# Substitutions in a minibinder against a Nostocales Uma2 family endonuclease

The target was a Uma2 family endonuclease from Nostocales, possibly a single domain of it.

Target sequence: MTLSLVRHQFTVQQYHQMAESGILTENDRVELIRGEMIDMSPIGTRHAGCVNRLVNLLIQLLGKQIVLAPQNPIELNDTSEPQPDIALLKPHADFYRNSHPQPEDIFLLIEVADTTIISHHFSNTLLT

Starting minibinder: RRARTFEVDLGPFPTPFYAFDARGRLVSQNLSVRGRFVLTFQDDVLRITAPDGRTLDVDLSAKR

Predicted starting complex, target first:
Amino acid sequence: MTLSLVRHQFTVQQYHQMAESGILTENDRVELIRGEMIDMSPIGTRHAGCVNRLVNLLIQLLGKQIVLAPQNPIELNDTSEPQPDIALLKPHADFYRNSHPQPEDIFLLIEVADTTIISHHFSNTLLT
Amino acid sequence: RRARTFEVDLGPFPTPFYAFDARGRLVSQNLSVRGRFVLTFQDDVLRITAPDGRTLDVDLSAKR
Repeated sequence: MTLSLVRHQFTVQQYHQMAESGILTENDRVELIRGEMIDMSPIGTRHAGCVNRLVNLLIQLLGKQIVLAPQNPIELNDTSEPQPDIALLKPHADFYRNSHPQPEDIFLLIEVADTTIISHHFSNTLLT
Repeated sequence: RRARTFEVDLGPFPTPFYAFDARGRLVSQNLSVRGRFVLTFQDDVLRITAPDGRTLDVDLSAKR
């Protein structure tokens, strides 16, 4: 039997404390998935083009009935705060300026994948 | 009232859609397939049809 590594898991609260203290800065392109900080890959033009096309269509189709949040942090639970390519959120007067969206605020999350780790984490148990 | 429909070709990128219910629970319909998706909006319902024919409905009226 091969022993597996046990990785330390961070909570979203701890993750926010790192940002507030300056340990994580705007230059740290990371997200928290199942307690692990994951580096976000650079976005290629083909991926960006697909996301932009979806944004344009979704705004055209849904307009004022949603808030569309492109690559914004979404707090799913105590150990995960991904940045999905597109989130469709309930309308909110402050556009979520004062708090991160919660799961009950979400209609839909969309990930235009190039086989990212986020896709695997979303499809399994992120919300449980 | 009137249905509005758009097609979008997402090319080689598998594109999972994750819908949530009014309680914030993931209503698991993993549409992670490649190709041409059809988005239909009617009566406050967004229907996403994957290239393999599976559908996912998102009810925007539940925002109340």

All structures and binding effects here were predicted by evaluating computer models of the complex, and none was measured.

## p.Tyr18Leu

With p.Tyr18Leu, predicted affinity was lower than for the starting design. Tyr18, in the binder's second strand, had paired its backbone with target Leu109, rested against Leu109, Phe122 and Ser123, and hydrogen-bonded to the Ser119 backbone. Leucine kept none of this and paired with target Glu111 instead. The shorter, nonpolar side chain probably could not hold the strand in the same alignment. The starting design remained the running best.

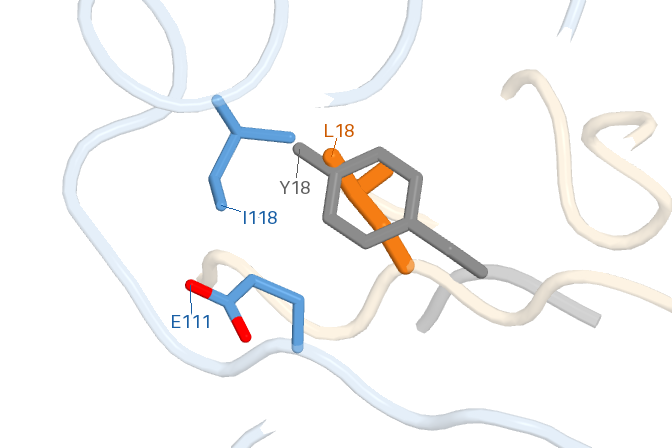
Close-up of p.Tyr18Leu with the old binder laid onto the new pose, showing the old side chain in gray, the new one in orange, and target Glu111 and Ile118 in blue. Throughout, dashed lines are the polar contacts of just the one model drawn; the text follows the consensus of the predictions, so the two can differ.

## p.Val58Tyr

Computed binding went down sharply with p.Val58Tyr, which was discarded. Val58, in the binder's sixth strand, had sat against target Phe107. The mutant could not be placed reliably on the target, so its contacts are unknown. One plausible reading is that a space suited to a compact valine had no room for a phenol ring.

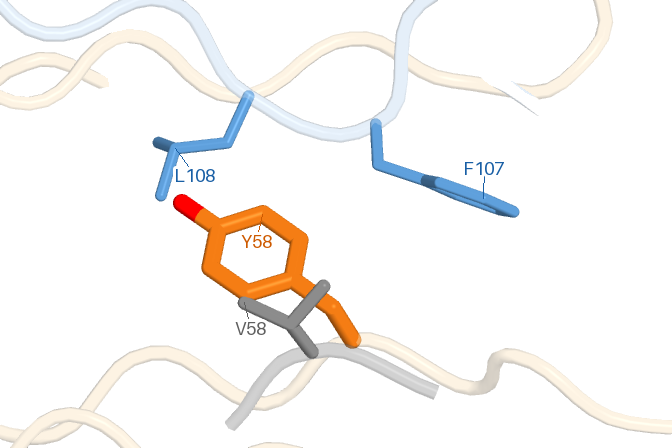
Position 58 in p.Val58Tyr, with target Phe107 and Leu108.

## p.Lys63His

The modelled interface improved with p.Lys63His, and this mutant became the running best. Lys63, in a loop at the binder's C-terminus, had lain against target Lys90 and Phe107. Histidine kept both contacts and added a hydrogen bond from its backbone to Lys90, although binder Leu60 lost touch with target Leu62 and Ile66. A mostly neutral ring may be a better neighbor for the target's lysine than another positive charge.

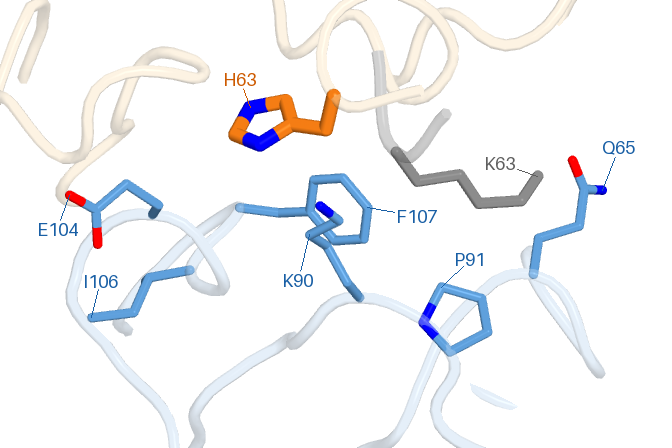
The p.Lys63His site, with target residues including Gln65, Lys90, Ile106 and Phe107.

## p.Phe13Arg + p.Asp21Glu

Predicted affinity was far lower for p.Phe13Arg + p.Asp21Glu, and neither substitution was kept. The binder's loop residue Phe13 had nestled among target Arg46, His47, Cys50, Val112, Ala113 and Asp114. Arginine gave up that packing and brought a positive charge near Arg46. Binder Pro14 and Pro16 also lost their backbone bonds to target Ala113 and Glu111, despite some new packing elsewhere. Binder position 21 only grazed the target with either acid. The arginine looks the likelier cause, but it was not tested alone.

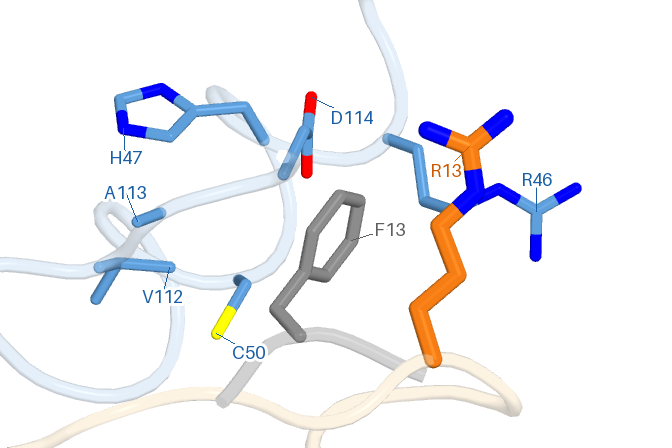
The p.Phe13Arg substitution amid target Arg46, His47, Cys50, Val112, Ala113 and Asp114.

## p.Tyr18Met

With p.Tyr18Met, the modelled interface deteriorated badly, so the running best stayed as it was. In that design, binder Tyr18 paired with the target Leu109 backbone and leaned on Leu109, Phe122 and Leu126. The methionine version gave no trustworthy binding arrangement. Together with the leucine result, this suggested that hydrophobicity alone was not enough here.

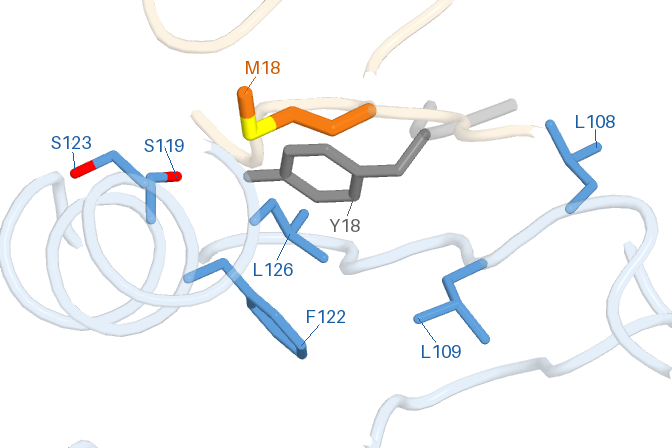
The p.Tyr18Met mutant laid onto the earlier design's pose, with target residues including Leu109, Phe122 and Leu126.

## p.Gly24Glu + p.Leu39Ile

The pair p.Gly24Glu + p.Leu39Ile sent computed binding steeply down and was dropped. Gly24, in a binder loop, had only skimmed target Pro103 and Glu104, whereas glutamate pressed against the similarly charged Glu104. In the binder's fourth strand, Leu39 had touched target Leu58 and Leu61, and isoleucine touched Leu57 and Leu61. The binder also moved on the target, losing the backbone bond from its Phe20 to target Phe107. Charge repulsion, lost glycine flexibility or isoleucine's different branching could each have contributed.

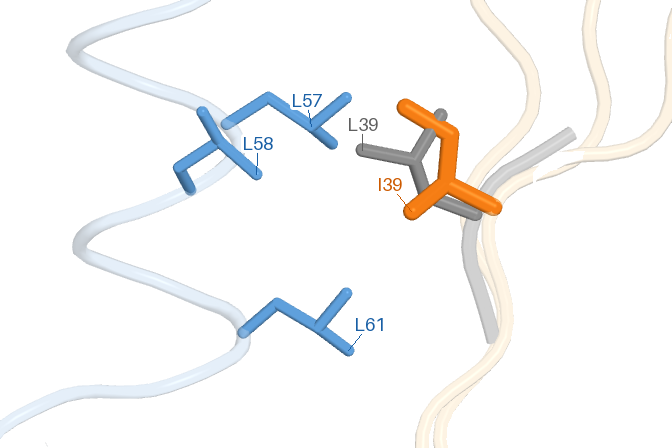
The p.Leu39Ile substitution beside target Leu57, Leu58 and Leu61.

## p.Asp21Gln

Predicted affinity was lower with p.Asp21Gln, which was not carried forward. The binder's loop residue Asp21 had just brushed target Ile106, and glutamine made no lasting contact. Farther away, binder His63 lost its hydrogen bond to target Lys90, while nonpolar contacts were both gained and lost. The local contacts do not explain the result, though aspartate may have helped shape the loop.

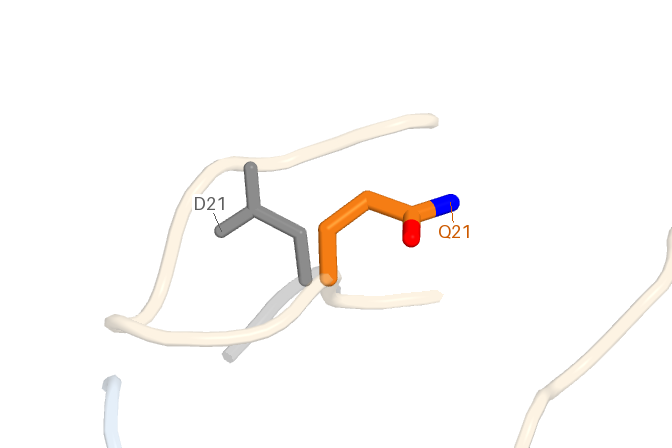
Close-up of p.Asp21Gln, with no target residue near enough to be drawn.

## p.Tyr18Phe

Computed binding went down heavily with p.Tyr18Phe, and the tyrosine stayed. Binder residue 18 traded its backbone partner, target Leu109, for Glu111, and its packing against Leu109, Phe122 and Leu126 for a contact with Ser123. Binder Arg4 also lost its hydrogen bond to the target Leu61 backbone.

Only a hydroxyl had been removed, so an aromatic ring was apparently not sufficient either. The hydroxyl's role is uncertain, because the bond to target Ser119 seen in the starting design was not evident in the running best.

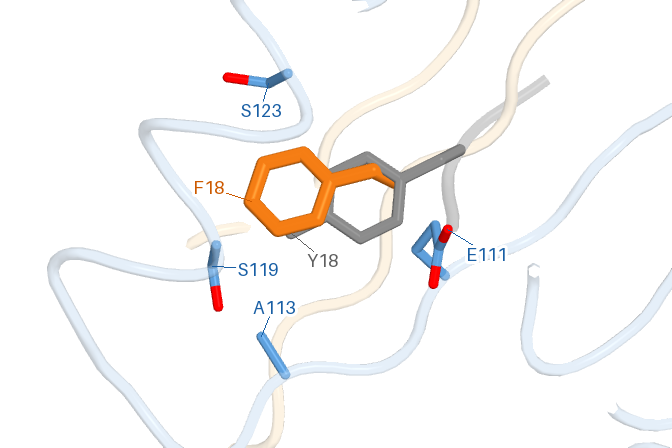
The p.Tyr18Phe site with the old binder laid onto the new pose, showing target Glu111, Ala113, Ser119 and Ser123.

## p.Asp44Val

The substitution p.Asp44Val left predicted affinity about the same and was not adopted. Asp44, in a binder loop, had scarcely reached target Gln65, and valine found no consistent partner. At this rim position there seemed to be little for a hydrophobic side chain to bury.

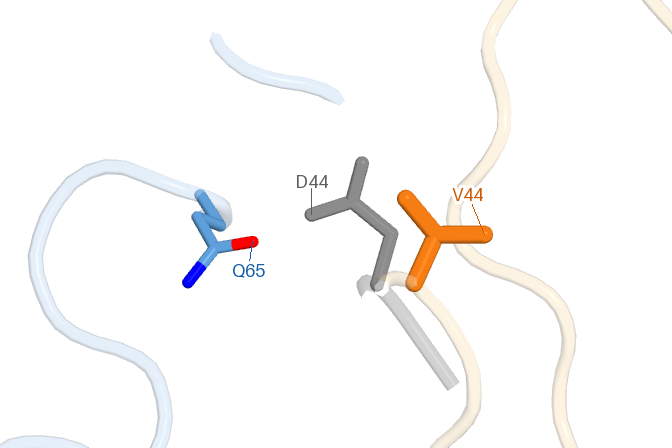
The p.Asp44Val substitution near target Gln65.

## p.Tyr18Ile

The modelled interface deteriorated severely with p.Tyr18Ile, so it was rejected. Like leucine and phenylalanine, isoleucine paired with target Glu111 instead of Leu109, and it lost tyrosine's packing against Leu109, Phe122 and Leu126. The binder settled in a different position, without the backbone bonds from its Pro14 and Pro16 to target Ala113 and Glu111. Isoleucine generally suits strands, so the likelier problem was that the full tyrosine side chain helped set the register, meaning which residues pair across the two strands.

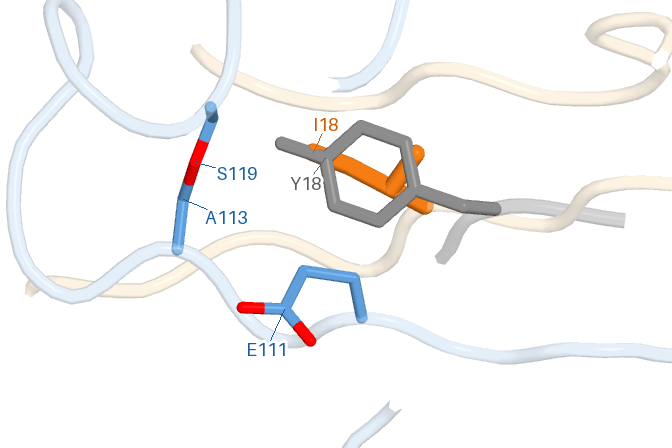
The p.Tyr18Ile site with the old binder laid onto the new pose, showing target Glu111, Ala113 and Ser119.

## p.Phe17Ile + p.Leu60Thr

For p.Phe17Ile + p.Leu60Thr, computed binding went down, and both substitutions were discarded. Each new residue kept its predecessor's partners: target Leu108 and Ile110 for binder strand position 17, and target Phe107 for binder loop position 60. However, binder Phe13 came away from target His47, Cys50 and Val112. Smaller side chains may have filled the nonpolar surface less well, but their separate effects are unknown.

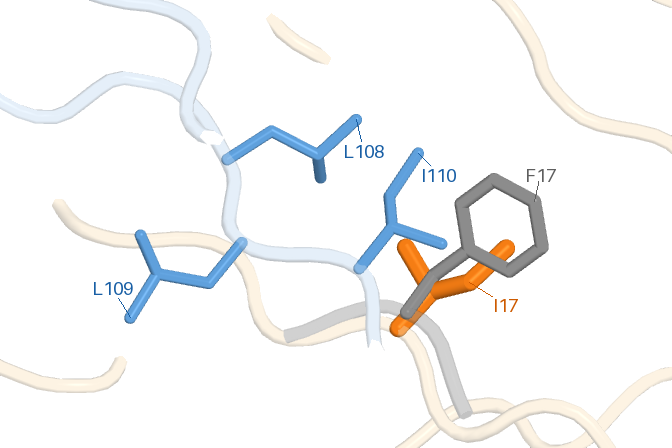
The p.Phe17Ile substitution against target Leu108, Leu109 and Ile110.

## p.Phe6Tyr + p.Pro16His

Predicted affinity was higher with p.Phe6Tyr + p.Pro16His, and the mutant, which retained His63, became the running best. In the binder's first strand, Phe6 had lain against target Leu57, Gln60 and Leu61. Tyrosine kept the leucine contacts and hydrogen-bonded to Gln60, a sensible match for a greasy helix face with a polar edge.

In the binder's second strand, His16 preserved proline's backbone bond and packing with target Glu111, and histidine generally fits strand geometry more easily. Binder Val58 and Leu60 picked up target Leu108 and Ile66, while binder Thr15 and Leu39 let go of Val112 and Leu58. Either substitution, or both, could account for the gain.

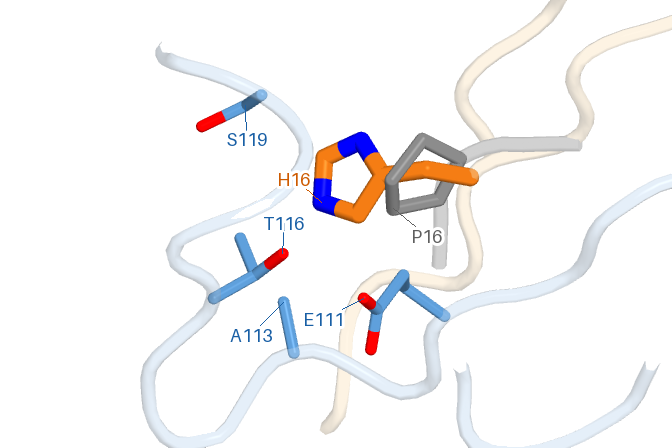
The p.Pro16His substitution with target Glu111, Ala113, Thr116 and Ser119.

## p.Leu10Asp

Computed binding hardly moved with p.Leu10Asp, leaving the running best in place. Leu10, in a binder loop, had touched target Cys50, while aspartate had no stable contact. Binder Val8 and Phe13 also lost target Leu57 and Cys50, respectively, and binder Tyr18 gained Ser119. The leucine's contact was apparently dispensable.

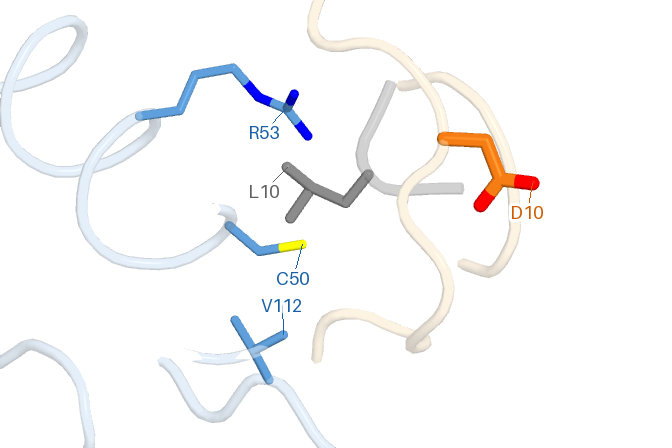
The p.Leu10Asp site near target Cys50, Arg53 and Val112.

## p.Leu26Gly

With p.Leu26Gly, the modelled interface was essentially as good as before, and the substitution was not kept. The binder's loop residue Leu26 had rested on target Phe122, a contact glycine could not make. Binder Phe20 gained target Pro103 and Leu126, and binder Val27 also reached Leu126, so neighbors may have compensated.

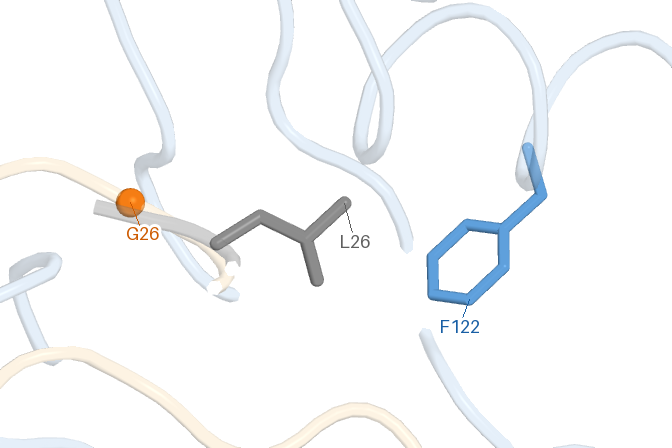
The p.Leu26Gly substitution beside target Phe122.

## p.Ile48Met

Predicted affinity was little changed by p.Ile48Met, so isoleucine was retained. Both side chains reached from the binder's fifth strand to target Leu108, although binder Val58 and Leu60 lost target Leu108 and Ile66 in the mutant. This spot seemed to accept either a branched or a flexible nonpolar residue.

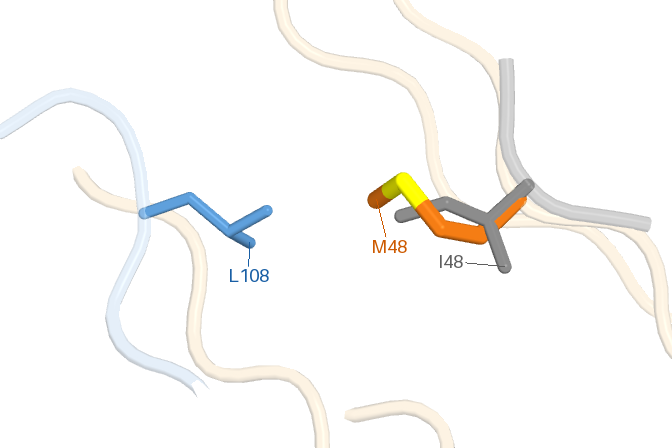
The p.Ile48Met substitution next to target Leu108.

## p.Arg23Phe + p.Leu56Met

Together, p.Arg23Phe + p.Leu56Met made no real difference to computed binding, and neither was taken forward. Binder loop position 23 stayed at the fringe of target Glu104, and position 56, in the sixth strand, at the fringe of target Leu108. Binder Tyr18 added a contact with target Ser123. Both substituted sites were probably too peripheral to matter much.

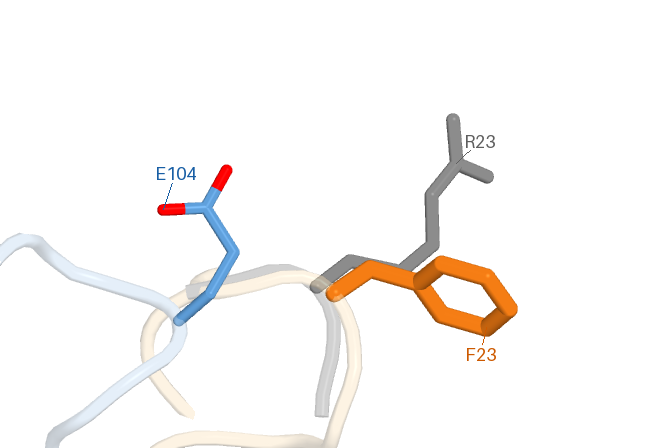
The p.Arg23Phe substitution near target Glu104.

## p.Asp44Glu

The modelled interface held level with p.Asp44Glu, which did not replace the running best. The longer acid in this binder loop still made only glancing contact with target Gln65, and binder His63 lost its packing against target Lys90. As with valine, the identity of binder residue 44 seemed to count for little.

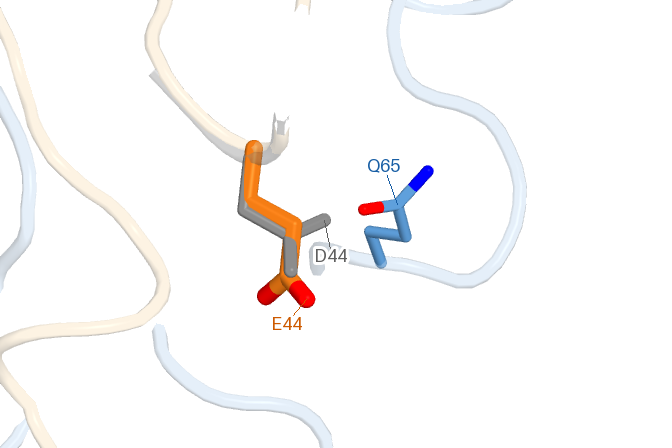
The p.Asp44Glu substitution near target Gln65.

## p.Phe17Leu + p.Phe41Leu

Predicted affinity stayed about level for p.Phe17Leu + p.Phe41Leu, and the pair was not adopted. Binder Leu17 kept target Ile110 but lost Leu108. In the binder's fourth strand, Leu41 kept target Leu61 and Leu62 but lost Gln65. Among other rearrangements, binder Tyr18 hydrogen-bonded to the target Ser119 backbone, which may have offset the reduced packing. Neither ring appeared essential, so the earlier decline with p.Phe17Ile + p.Leu60Thr cannot simply be put down to losing an aromatic at 17.

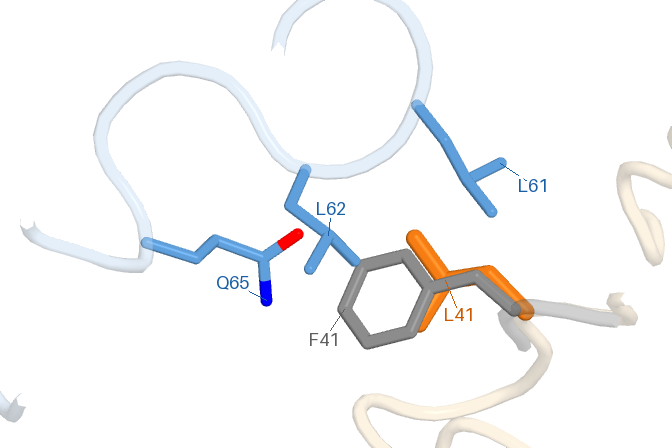
The p.Phe41Leu substitution with target Leu61, Leu62 and Gln65.

## The overall best design

The best design was p.Phe6Tyr + p.Pro16His + p.Lys63His. Its predicted affinity was far higher than that of the starting design, and its interface was modelled with confidence.

Final sequence: RRARTYEVDLGPFPTHFYAFDARGRLVSQNLSVRGRFVLTFQDDVLRITAPDGRTLDVDLSAHR

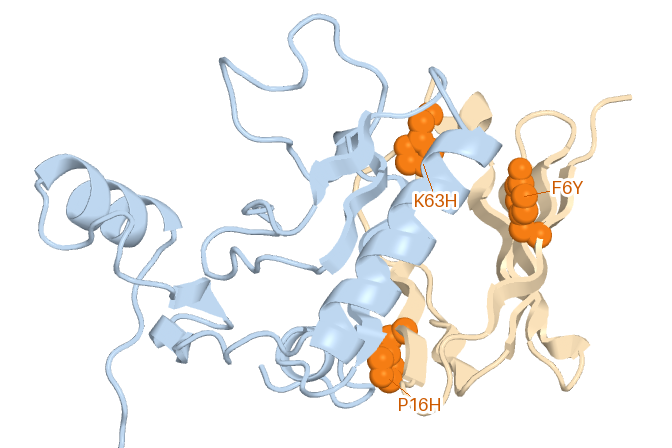
The whole final complex, with the target in pale blue, the binder in pale orange and the side chains that differ from the start as orange spheres.

## What this target wants from a binder

The predictions favored pairing with the target's strand, through backbone bonds from binder residues 14, 16, 18 and 20 to target Ala113, Glu111, Leu109 and Phe107. Binder Tyr18 was the clearest side-chain requirement, since leucine, methionine, phenylalanine and isoleucine all lowered computed binding.

Around that strand, the models favored nonpolar coverage. Binder Phe13 sat by target Arg46, His47 and Cys50, and binder Phe20 by target Leu76, Ile106, Leu109 and Phe122. Hydrophobic residues at binder positions 17, 48 and 58 covered target Phe107, Leu108 and Ile110, while positions 6, 8, 39 and 41 covered the helix bearing Leu57 and Leu61. There was some latitude at 17, 41 and 48, but compact valine was strongly preferred to tyrosine at 58.

At the edges, the predictions favored binder His63 beside target Lys90 and, as a pair, binder Tyr6 and His16. Binder positions 10, 23, 26, 44 and 56 tolerated the substitutions tried, whereas Asp21 was better left alone despite its slight contact. Placing a positive charge by target Arg46 or a negative one by Glu104 also looked worth avoiding, although each was seen only in a double mutant.